# What Makes a Better Antibody for a Thioredoxin Family Protein?

The target is a thioredoxin family protein from Domibacillus: MKTVESILEYTAKPKSALYVYTSMCGTCQVAGKMLDVVEAMNTDVPLQRININYYEEIAHRFEIESVPCLLLFEQSVLKKKIYAFQSVPYIYEEIRSL

The starting antibody, with VH and VL each numbered straight along its own chain: VH: EVQLVESGGGLVQPGGSLKLSCAASGFTNFNKWVHWVRQASGKGLEWVGRIANKLTKYATAYAASMRGRLTISRDDSKNTAFLQMNSLKSDDTAMYYCVILSQTEESQWGQGTLVTVSS VL: DIVMTQSPLSLSVTPGEPASISCRSSQSLFLGNTPQDLEWYLQKPGQSPQPLIYLTSNRSSGVPDRFSGSGSGTDFTLKIIRVEAEDAGTYYCMQSYDLPRTFGQGTRLEIK

Backbone model:
């Protein structure tokens, strides 16, 4: 199980994405499948997934409003919080254009 | 269009209580984290406290200066947050703002409601 | 608590000239992988604070491009390239890095 510190160290990469979800969340299952497709398309932006129920400190630090949520980072700087995943092309473009 | 409107301010004696409201409109879902900020006349801005959303179990945080005298709550069915203030002191006299702070977007402020604590 | 210290506390600027306001934090707003969430506000008399800058350097809606923000770590700066009469007021920085959120003490900008 990853520590909060290791999750935050992950965001220090030049570009990174952090996907935040919870169990028993139908929209999170759909968003997760969208991200499976996006990862297969190879964005060169690392993606980590965390269950918010085990990482409440992350929710407080980034003031997460809802799940699913995709956090996009550039060198530790949170650049965007995405709550509406819309489509695979949309998410791919958001991640790729970091 | 997003709007925040504070109400419930007024004149109260020291030791009294007052409950402020922050009515929010223009949101599809009111899952924002709501902050309260105050400003005494001619002084700077001071963060007072915050309430999270349902996802984060409505976790609250308060400034040390207000320790034990505040309760922040919300009613999501009415898109409204509340600031209950007790044991008020004269130095609590200030304009009180509710604020939606977002780390990745510009903040949104209400117009404020004035609280005056005086004998 | 993170103390935010602004300098100068007051300045008087001739229209058309630049202005620069500094905001310094008592701790680094950087934990290796945490964003440098510094915001700038302008407050005119009788009004609520207006957002100017978020995320250190992003201009809020409707803010002219003569305003810019920069900085990192403990040192942050708001610059106004060519000051105009409408820029008069009190400027505040705020850190969104930790709780409690804290503001600088304010910088009053007067136009000569």

Nothing here was measured: the structures are modelled, and each change in binding is a structure prediction model's view of that variant's interface.

## VL T34V

Does swapping T34 for valine in VL, in the loop CDR-L1, weaken or strengthen binding to the target? It strengthens it, by prediction, compared with the reference, meaning the best design so far (here, the starting one). T34 hydrogen-bonds to the target's R61, and V34 makes no steady contact with the target at all. Other binder residues take up new bonds: VL Y97 now hydrogen-bonds to R61, and VH R50 to the backbone of the target's H60. Valine's side chain cannot hydrogen-bond, so the gain probably comes from these neighbors rather than from V34 itself. V34 is carried forward into the new reference.

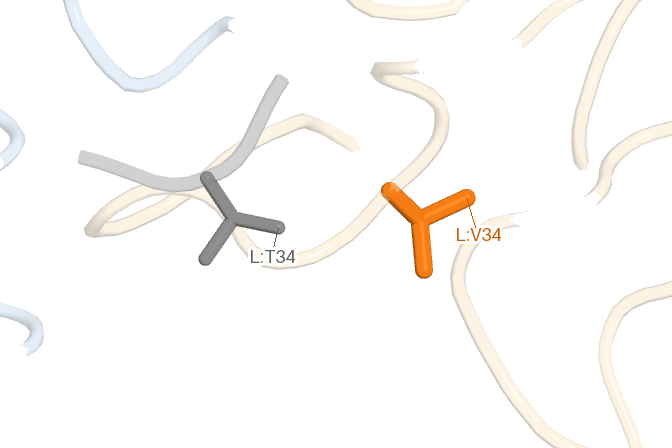
VL T34V, with the old side chain in gray and the new one in orange; the target is blue in these close-ups, but none of its residues is near enough to be drawn here. The close-ups each come from a single predicted structure, whose polar contacts are dashed; a bond that most other predictions lack is treated as absent in the text.

## VH Q103S

Q103 sits in CDR-H3 of VH. Is trading it for serine likely to strengthen binding? No, it probably weakens it, and the predicted loss is large. In the reference, Q103 hydrogen-bonds to the backbone of the target's R61 and packs against the target's F62. The mutant has no reliably modelled placement on the target, so its own contacts cannot be read. Serine is polar too, but much shorter, so it may fail to reach what glutamine reaches. The reference keeps Q103.

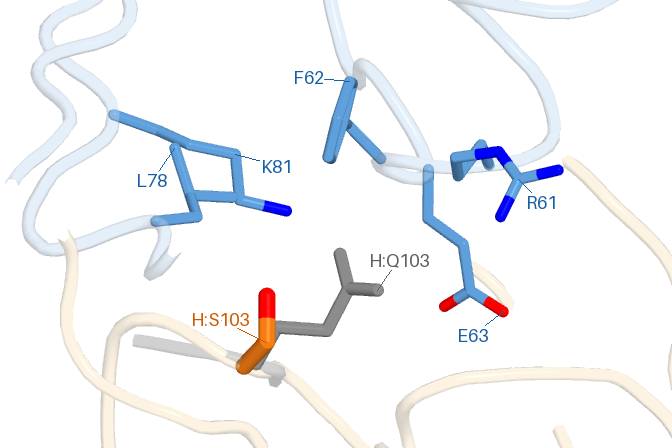
VH Q103S laid onto the earlier design's pose, near the target's R61, F62, E63, L78 and K81.

## VH T104I

One step along the same loop is T104. Would the T104I mutant be likely to gain or lose affinity for the target? It is likely to lose affinity, according to the model. T104 rests against the target's L78, K79 and K80, and I104 rests against L78, K80 and K81, so the local packing is much alike. Elsewhere, VH R50 loses its hydrogen bond to the backbone of H60 and its salt bridge with the target's E63, VL L55 leaves K79, and VH N53 gains a hydrogen bond to the backbone of I64. Isoleucine is bulkier than threonine, but the contacts don't settle whether that is the cause. T104 stays.

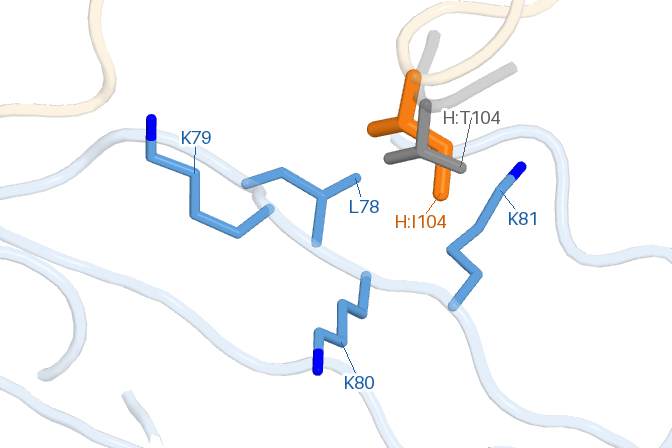
VH T104I beside the target's L78, K79, K80 and K81.

## VH R50Y, VH N53A and VL G32L

Judge this triple mutant, with two swaps in CDR-H2 and one in CDR-L1: does binding to the target drop? Yes, it is predicted to drop sharply. In the reference, VH R50 hydrogen-bonds to the backbone of H60 and forms a salt bridge with E63, VH N53 hydrogen-bonds to the backbone of the target's E65, and the backbone of VL G32 hydrogen-bonds to the target's S76. No trustworthy pose emerges for the mutant. Tyrosine lacks arginine's positive charge and alanine's side chain cannot hydrogen-bond, so lost polar contacts may be part of the story. The three swaps came together, so none can be singled out, and none is kept.

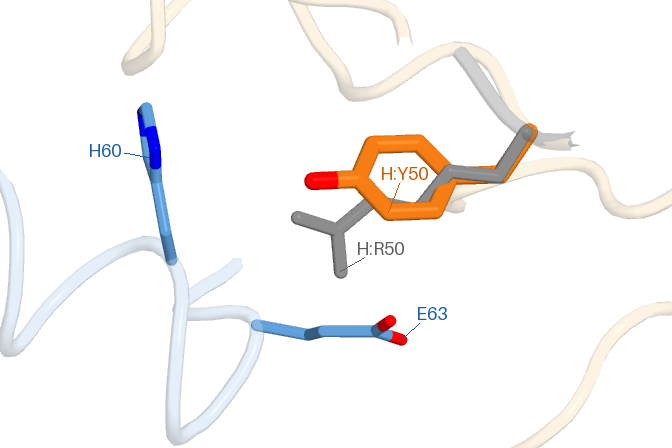
VH R50Y, one of the three swaps, laid onto the earlier design's pose near the target's H60 and E63.

## VH T104Q, VL N33D and VL R101I

Is it correct to say that this mutant outperforms the reference in binding the target? Incorrect; it is predicted to underperform by a wide margin. T104 packs on the target's L78, K79 and K80. VL N33, in CDR-L1, has no steady contact in the reference. VL R101, in CDR-L3, forms a salt bridge with the target's E63. The mutant's own pose is too uncertain to read. An uncharged isoleucine cannot replace that salt bridge, which may matter, but the blame could lie with any of the three. The reference is unchanged.

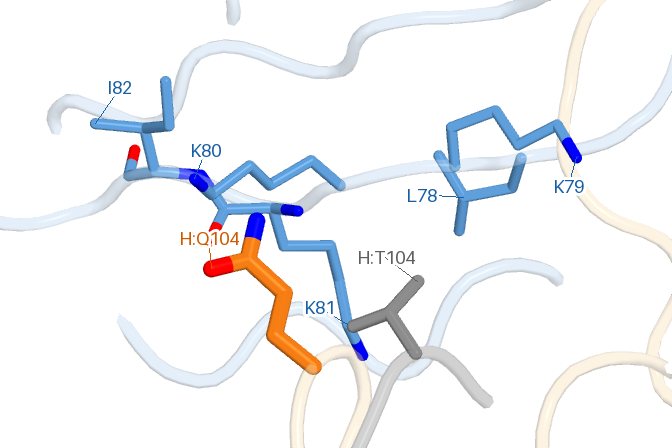
VH T104Q, one of the three swaps, laid onto the earlier design's pose near the target's L78, K79, K80, K81 and I82.

## VH T104V, VL N33I and VL R101N

The same three positions take different residues here. If these swaps were the only difference from the reference, would binding remain the same? No, the model expects it to decrease, again by a lot. The contacts at stake are those of the previous mutant, and once more there is no dependable pose to compare. Asparagine is polar but uncharged, so it too cannot make R101's salt bridge with E63. That is a shared feature of the two mutants, not proof, since positions 104 and 33 changed both times as well. All three swaps are dropped.

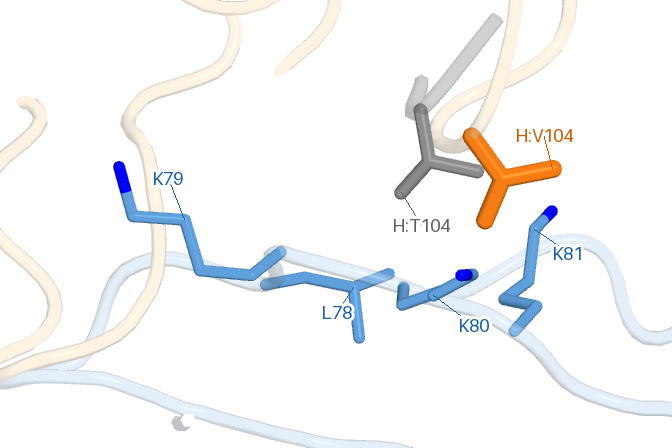
VH T104V, one of the three swaps, laid onto the earlier design's pose near the target's L78, K79, K80 and K81.

## VL G32S

Does changing only G32 to serine, in CDR-L1, weaken or strengthen binding? It weakens it, and by a large predicted margin. Yet the contact at the site itself survives: the backbone of residue 32 still hydrogen-bonds to the target's S76. The losses are across in VH, where W33 no longer packs on A59, H35 loses its hydrogen bond to E63, and R50 loses its bond to the backbone of H60. VL P35 gains packing on F62. Serine has a side chain where glycine has none, and that small extra bulk may disturb the fit, though the contacts don't show how. G32 remains in the reference.

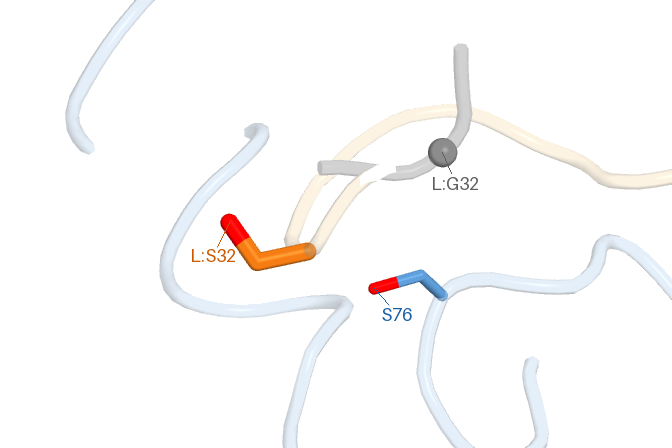
VL G32S, with the earlier binder laid onto the new pose, beside the target's S76.

## VH L101G, VL L31F and VL L55M

These swaps fall in CDR-H3, CDR-L1 and CDR-L2. Are they likely to strengthen binding? No, they are probably neutral together. VH L101 makes only slight contact with E63, and G101 makes none. VL L31 packs on the target's L8, while F31 just grazes it. VL L55 and its replacement M55 both pack on K79. Farther off, VH R50 loses its contacts with H60 and E63, VL Y97 loses its bond to R61, and VH Q103 gains a hydrogen bond to K81. VH E105 also comes close to E65, two negative charges together. Gains and losses may roughly cancel, but the contacts cannot prove it. With no predicted advantage, the mutant does not replace the reference.

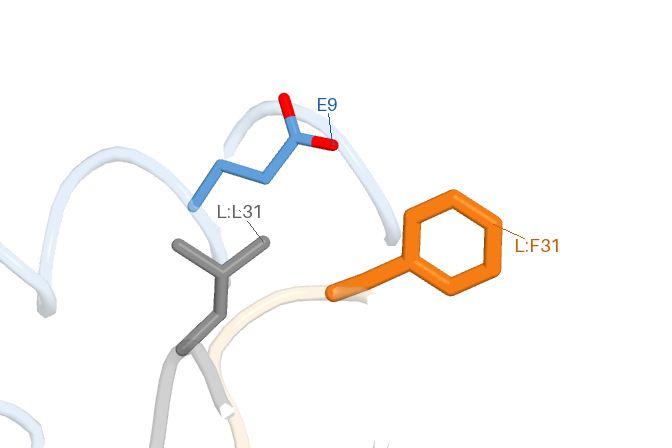
VL L31F, one of the three swaps, with the earlier binder laid onto the new pose, near the target's E9.

## VH W33Y, VH K57N and VH T104V

Position 33 lies in CDR-H1, 57 in CDR-H2 and 104 in CDR-H3. Is this mutant likely to gain or lose affinity for the target? It is likely to gain affinity, the model suggests. W33 packs on A59, H60 and E63 and hydrogen-bonds to the backbone of I64. Y33 still packs on H60 and E63, and hydrogen-bonds to H60 and to the backbone of A59. K57 gives up a salt bridge with the target's E56, and N57 touches nothing steadily. V104 packs on L78, K79 and K81. Nearby, N53 adds a bond to the backbone of I64, L55 packs on I64, and T56 packs on E56, while R50 loses its bonds to H60 and E63. Tyrosine is both aromatic and polar, which suits its mixed contacts, but the gain belongs to the trio. All three swaps join V34 in the new reference.

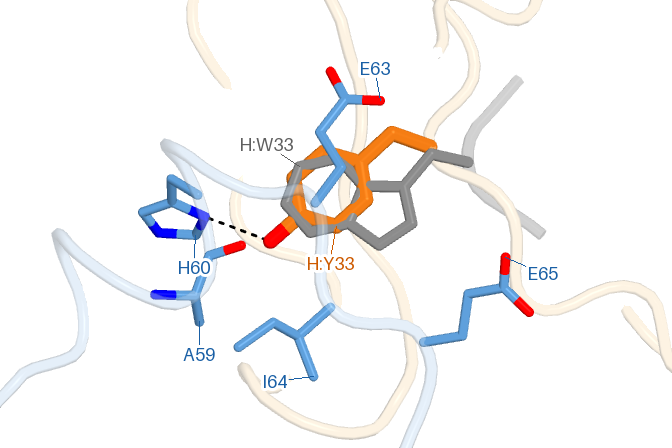
VH W33Y, one of the three swaps, among the target's A59, H60, E63, I64 and E65.

## VH Y33N

Now Y33 alone becomes asparagine. Does binding to the target drop? Yes, it is predicted to drop. Y33's packing on H60 and E63 disappears, as do its hydrogen bonds to H60 and the backbone of A59. N33 offers a single hydrogen bond to E63, and T56 picks up one to H60. Asparagine is polar but small and not aromatic, so it probably covers less of this surface. Y33 stays.

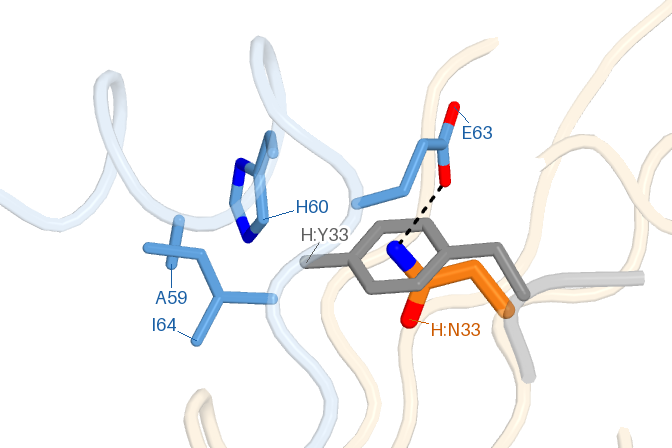
VH Y33N beside the target's A59, H60, E63 and I64.

## VL P35E, VL Y97F and VL R101Y

Would it be correct to say that this mutant, changed in CDR-L1 and twice in CDR-L3, outperforms the reference? Incorrect; it is expected to fall far short. In the reference, P35 lightly touches the target's S76 and V77, Y97 lightly touches R61, and R101 holds its salt bridge with E63. The mutant cannot be placed with confidence. Tyrosine has no positive charge to offer E63, a likely handicap, though the other two swaps may share the blame. The reference keeps all three original residues.

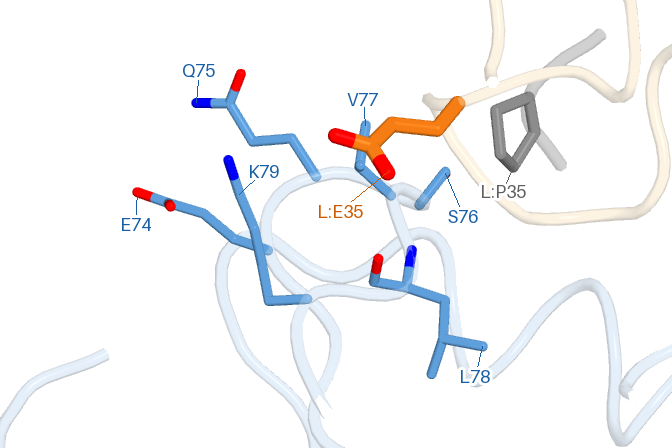
VL P35E, one of the three swaps, laid onto the earlier design's pose near the target's E74, Q75, S76, V77, L78 and K79.

## VH R50K, VH L55I and VH L101Y

Two of these swaps are in CDR-H2 and the last is in CDR-H3. If they were the only difference from the reference, would binding remain the same? No, it would decrease, by the model's estimate. R50 packs on H60, and K50 only skims it. L55 packs on I64 and V67, while I55 packs on I64 and S66. Residue 101 touches E63 slightly either way. N53 also loses its hydrogen bond to the backbone of E65, and T56 its packing on E56. Each replacement is chemically close to the original or touches little, so the drop may reflect small losses adding up, with no single culprit visible. None is kept.

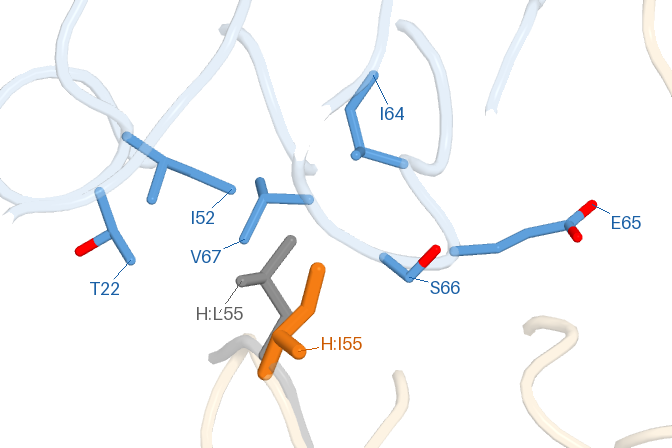
VH L55I, one of the three swaps, near the target's T22, I52, I64, E65, S66 and V67.

## VH Y33H, VH T56H and VL V34Y

Does this mutant, altered in CDR-H1, CDR-H2 and CDR-L1, weaken or strengthen binding? It weakens it, by prediction, even though the new residues are well occupied. H33 packs on H60 and E63, with its side chain bonding to the backbone of H60 and its own backbone bonding to E63. H56 packs on A59 and H60 and hydrogen-bonds to the backbone of H60. Y34 packs on L8, R61 and S76, where V34 only brushed S76. But the whole pose shifts: VH K32 trades its salt bridge with E65 for one with E63 and nears the target's K81, and H35 loses its bond to E63. Two positive charges close together may be one cost. The swaps are set aside as a group.

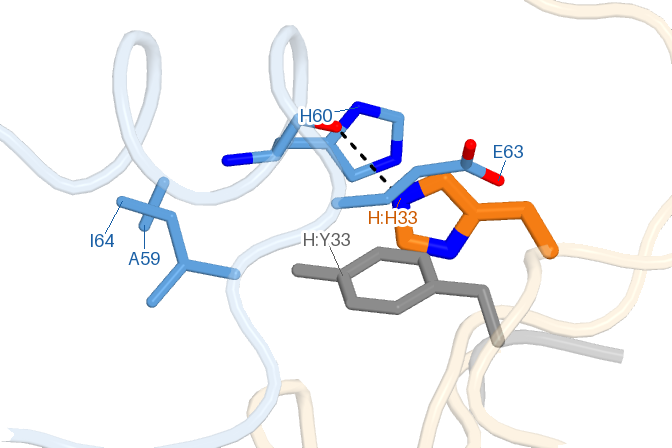
VH Y33H, one of the three swaps, beside the target's A59, H60, E63 and I64.

## VH Y33M

Is methionine at position 33, as a lone swap, likely to strengthen binding? No, it probably weakens it, and heavily. M33 packs on E63 and does nothing else, so the contacts with H60 and A59 are gone. N53 also loses its bond to the backbone of E65, and T56 its packing on E56. Methionine is long but neither aromatic nor able to replace tyrosine's hydrogen bonds, which plausibly explains the loss. Y33 stays again.

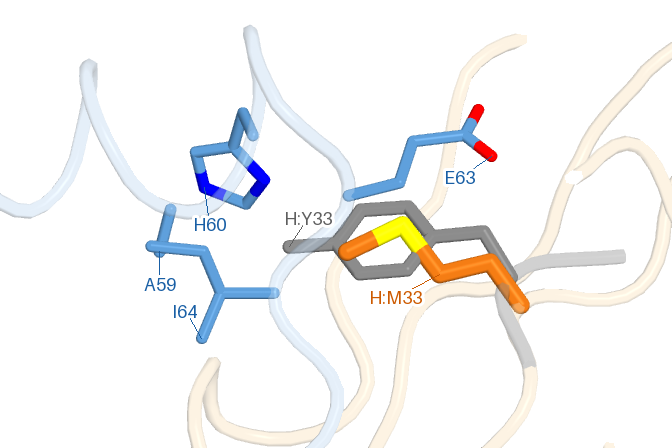
VH Y33M beside the target's A59, H60, E63 and I64.

## VH T56I

Would swapping T56 for isoleucine, in CDR-H2, gain or lose affinity for the target? Likely neither; predicted affinity about holds. T56 packs on E56 and H60, and I56 does the same while adding A59. Around it, Y33 swaps its contacts with H60 for packing on I64 and a bond to that residue's backbone, R50 regains its bond to the backbone of H60, and N31 leaves E65. The extra greasy surface may be offset by these rearrangements. The reference keeps T56.

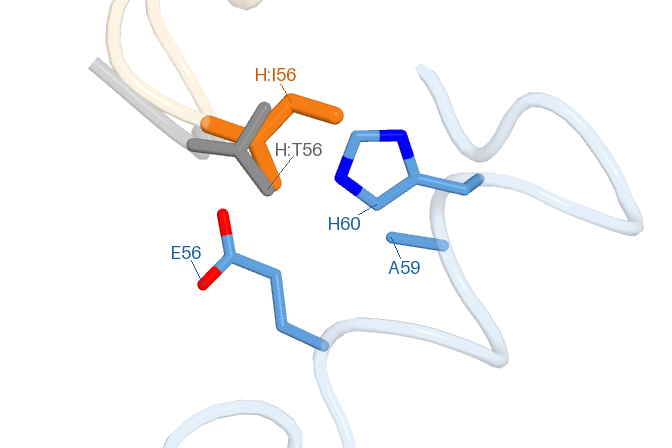
VH T56I beside the target's E56, A59 and H60.

## The best design

The best design is therefore the reference that has stood since the W33Y trio. It carries VL T34V with VH W33Y, K57N and T104V, and is predicted to bind far better than the start, with moderate confidence in the modelled interface: VH: EVQLVESGGGLVQPGGSLKLSCAASGFTNFNKYVHWVRQASGKGLEWVGRIANKLTNYATAYAASMRGRLTISRDDSKNTAFLQMNSLKSDDTAMYYCVILSQVEESQWGQGTLVTVSS VL: DIVMTQSPLSLSVTPGEPASISCRSSQSLFLGNVPQDLEWYLQKPGQSPQPLIYLTSNRSSGVPDRFSGSGSGTDFTLKIIRVEAEDAGTYYCMQSYDLPRTFGQGTRLEIK

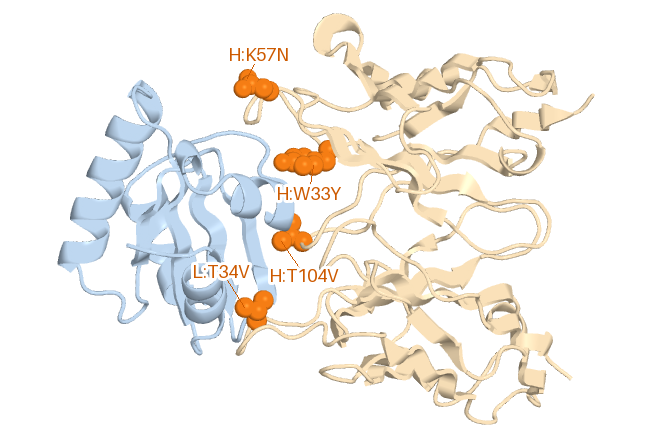
The whole final complex, with the target in pale blue, the binder in pale orange, and the side chains that differ from the start as orange spheres.

## What this target wants from a binder

The predictions favor a VH that grips the target's stretch from A59 to E65. At VH 33 they favor tyrosine, an aromatic side chain that can also hydrogen-bond. Asparagine and methionine each cost affinity alone, and histidine did so in a group. At VH 103 they favor glutamine, long and polar, over the shorter serine.

At VH 104, against the strand from L78 to K81, isoleucine alone was worse than threonine. Valine belongs to the best design but also to a failed trio, so its own value is unproven.

In VL, keep glycine at 32, where even serine was costly. Valine at 34 helped on its own without touching the target steadily. Arginine at 101 is a sensible partner for the acidic E63: every mutant lacking it fell far, though always alongside other swaps. The same caution applies to VH R50, N53 and L55, which changed only in losing groups.

Some places look more forgiving. VH 56 accepts isoleucine, and the salt bridge from VH K57 to E56 was given up within a winning trio.

What to avoid, then, is shortening the side chain at VH 103, giving up the aromatic ring at VH 33, adding bulk at VL 32, and, more tentatively, removing the positive charge at VL 101. A new contact is no guarantee either: some mutants gained several and were still predicted to bind less well.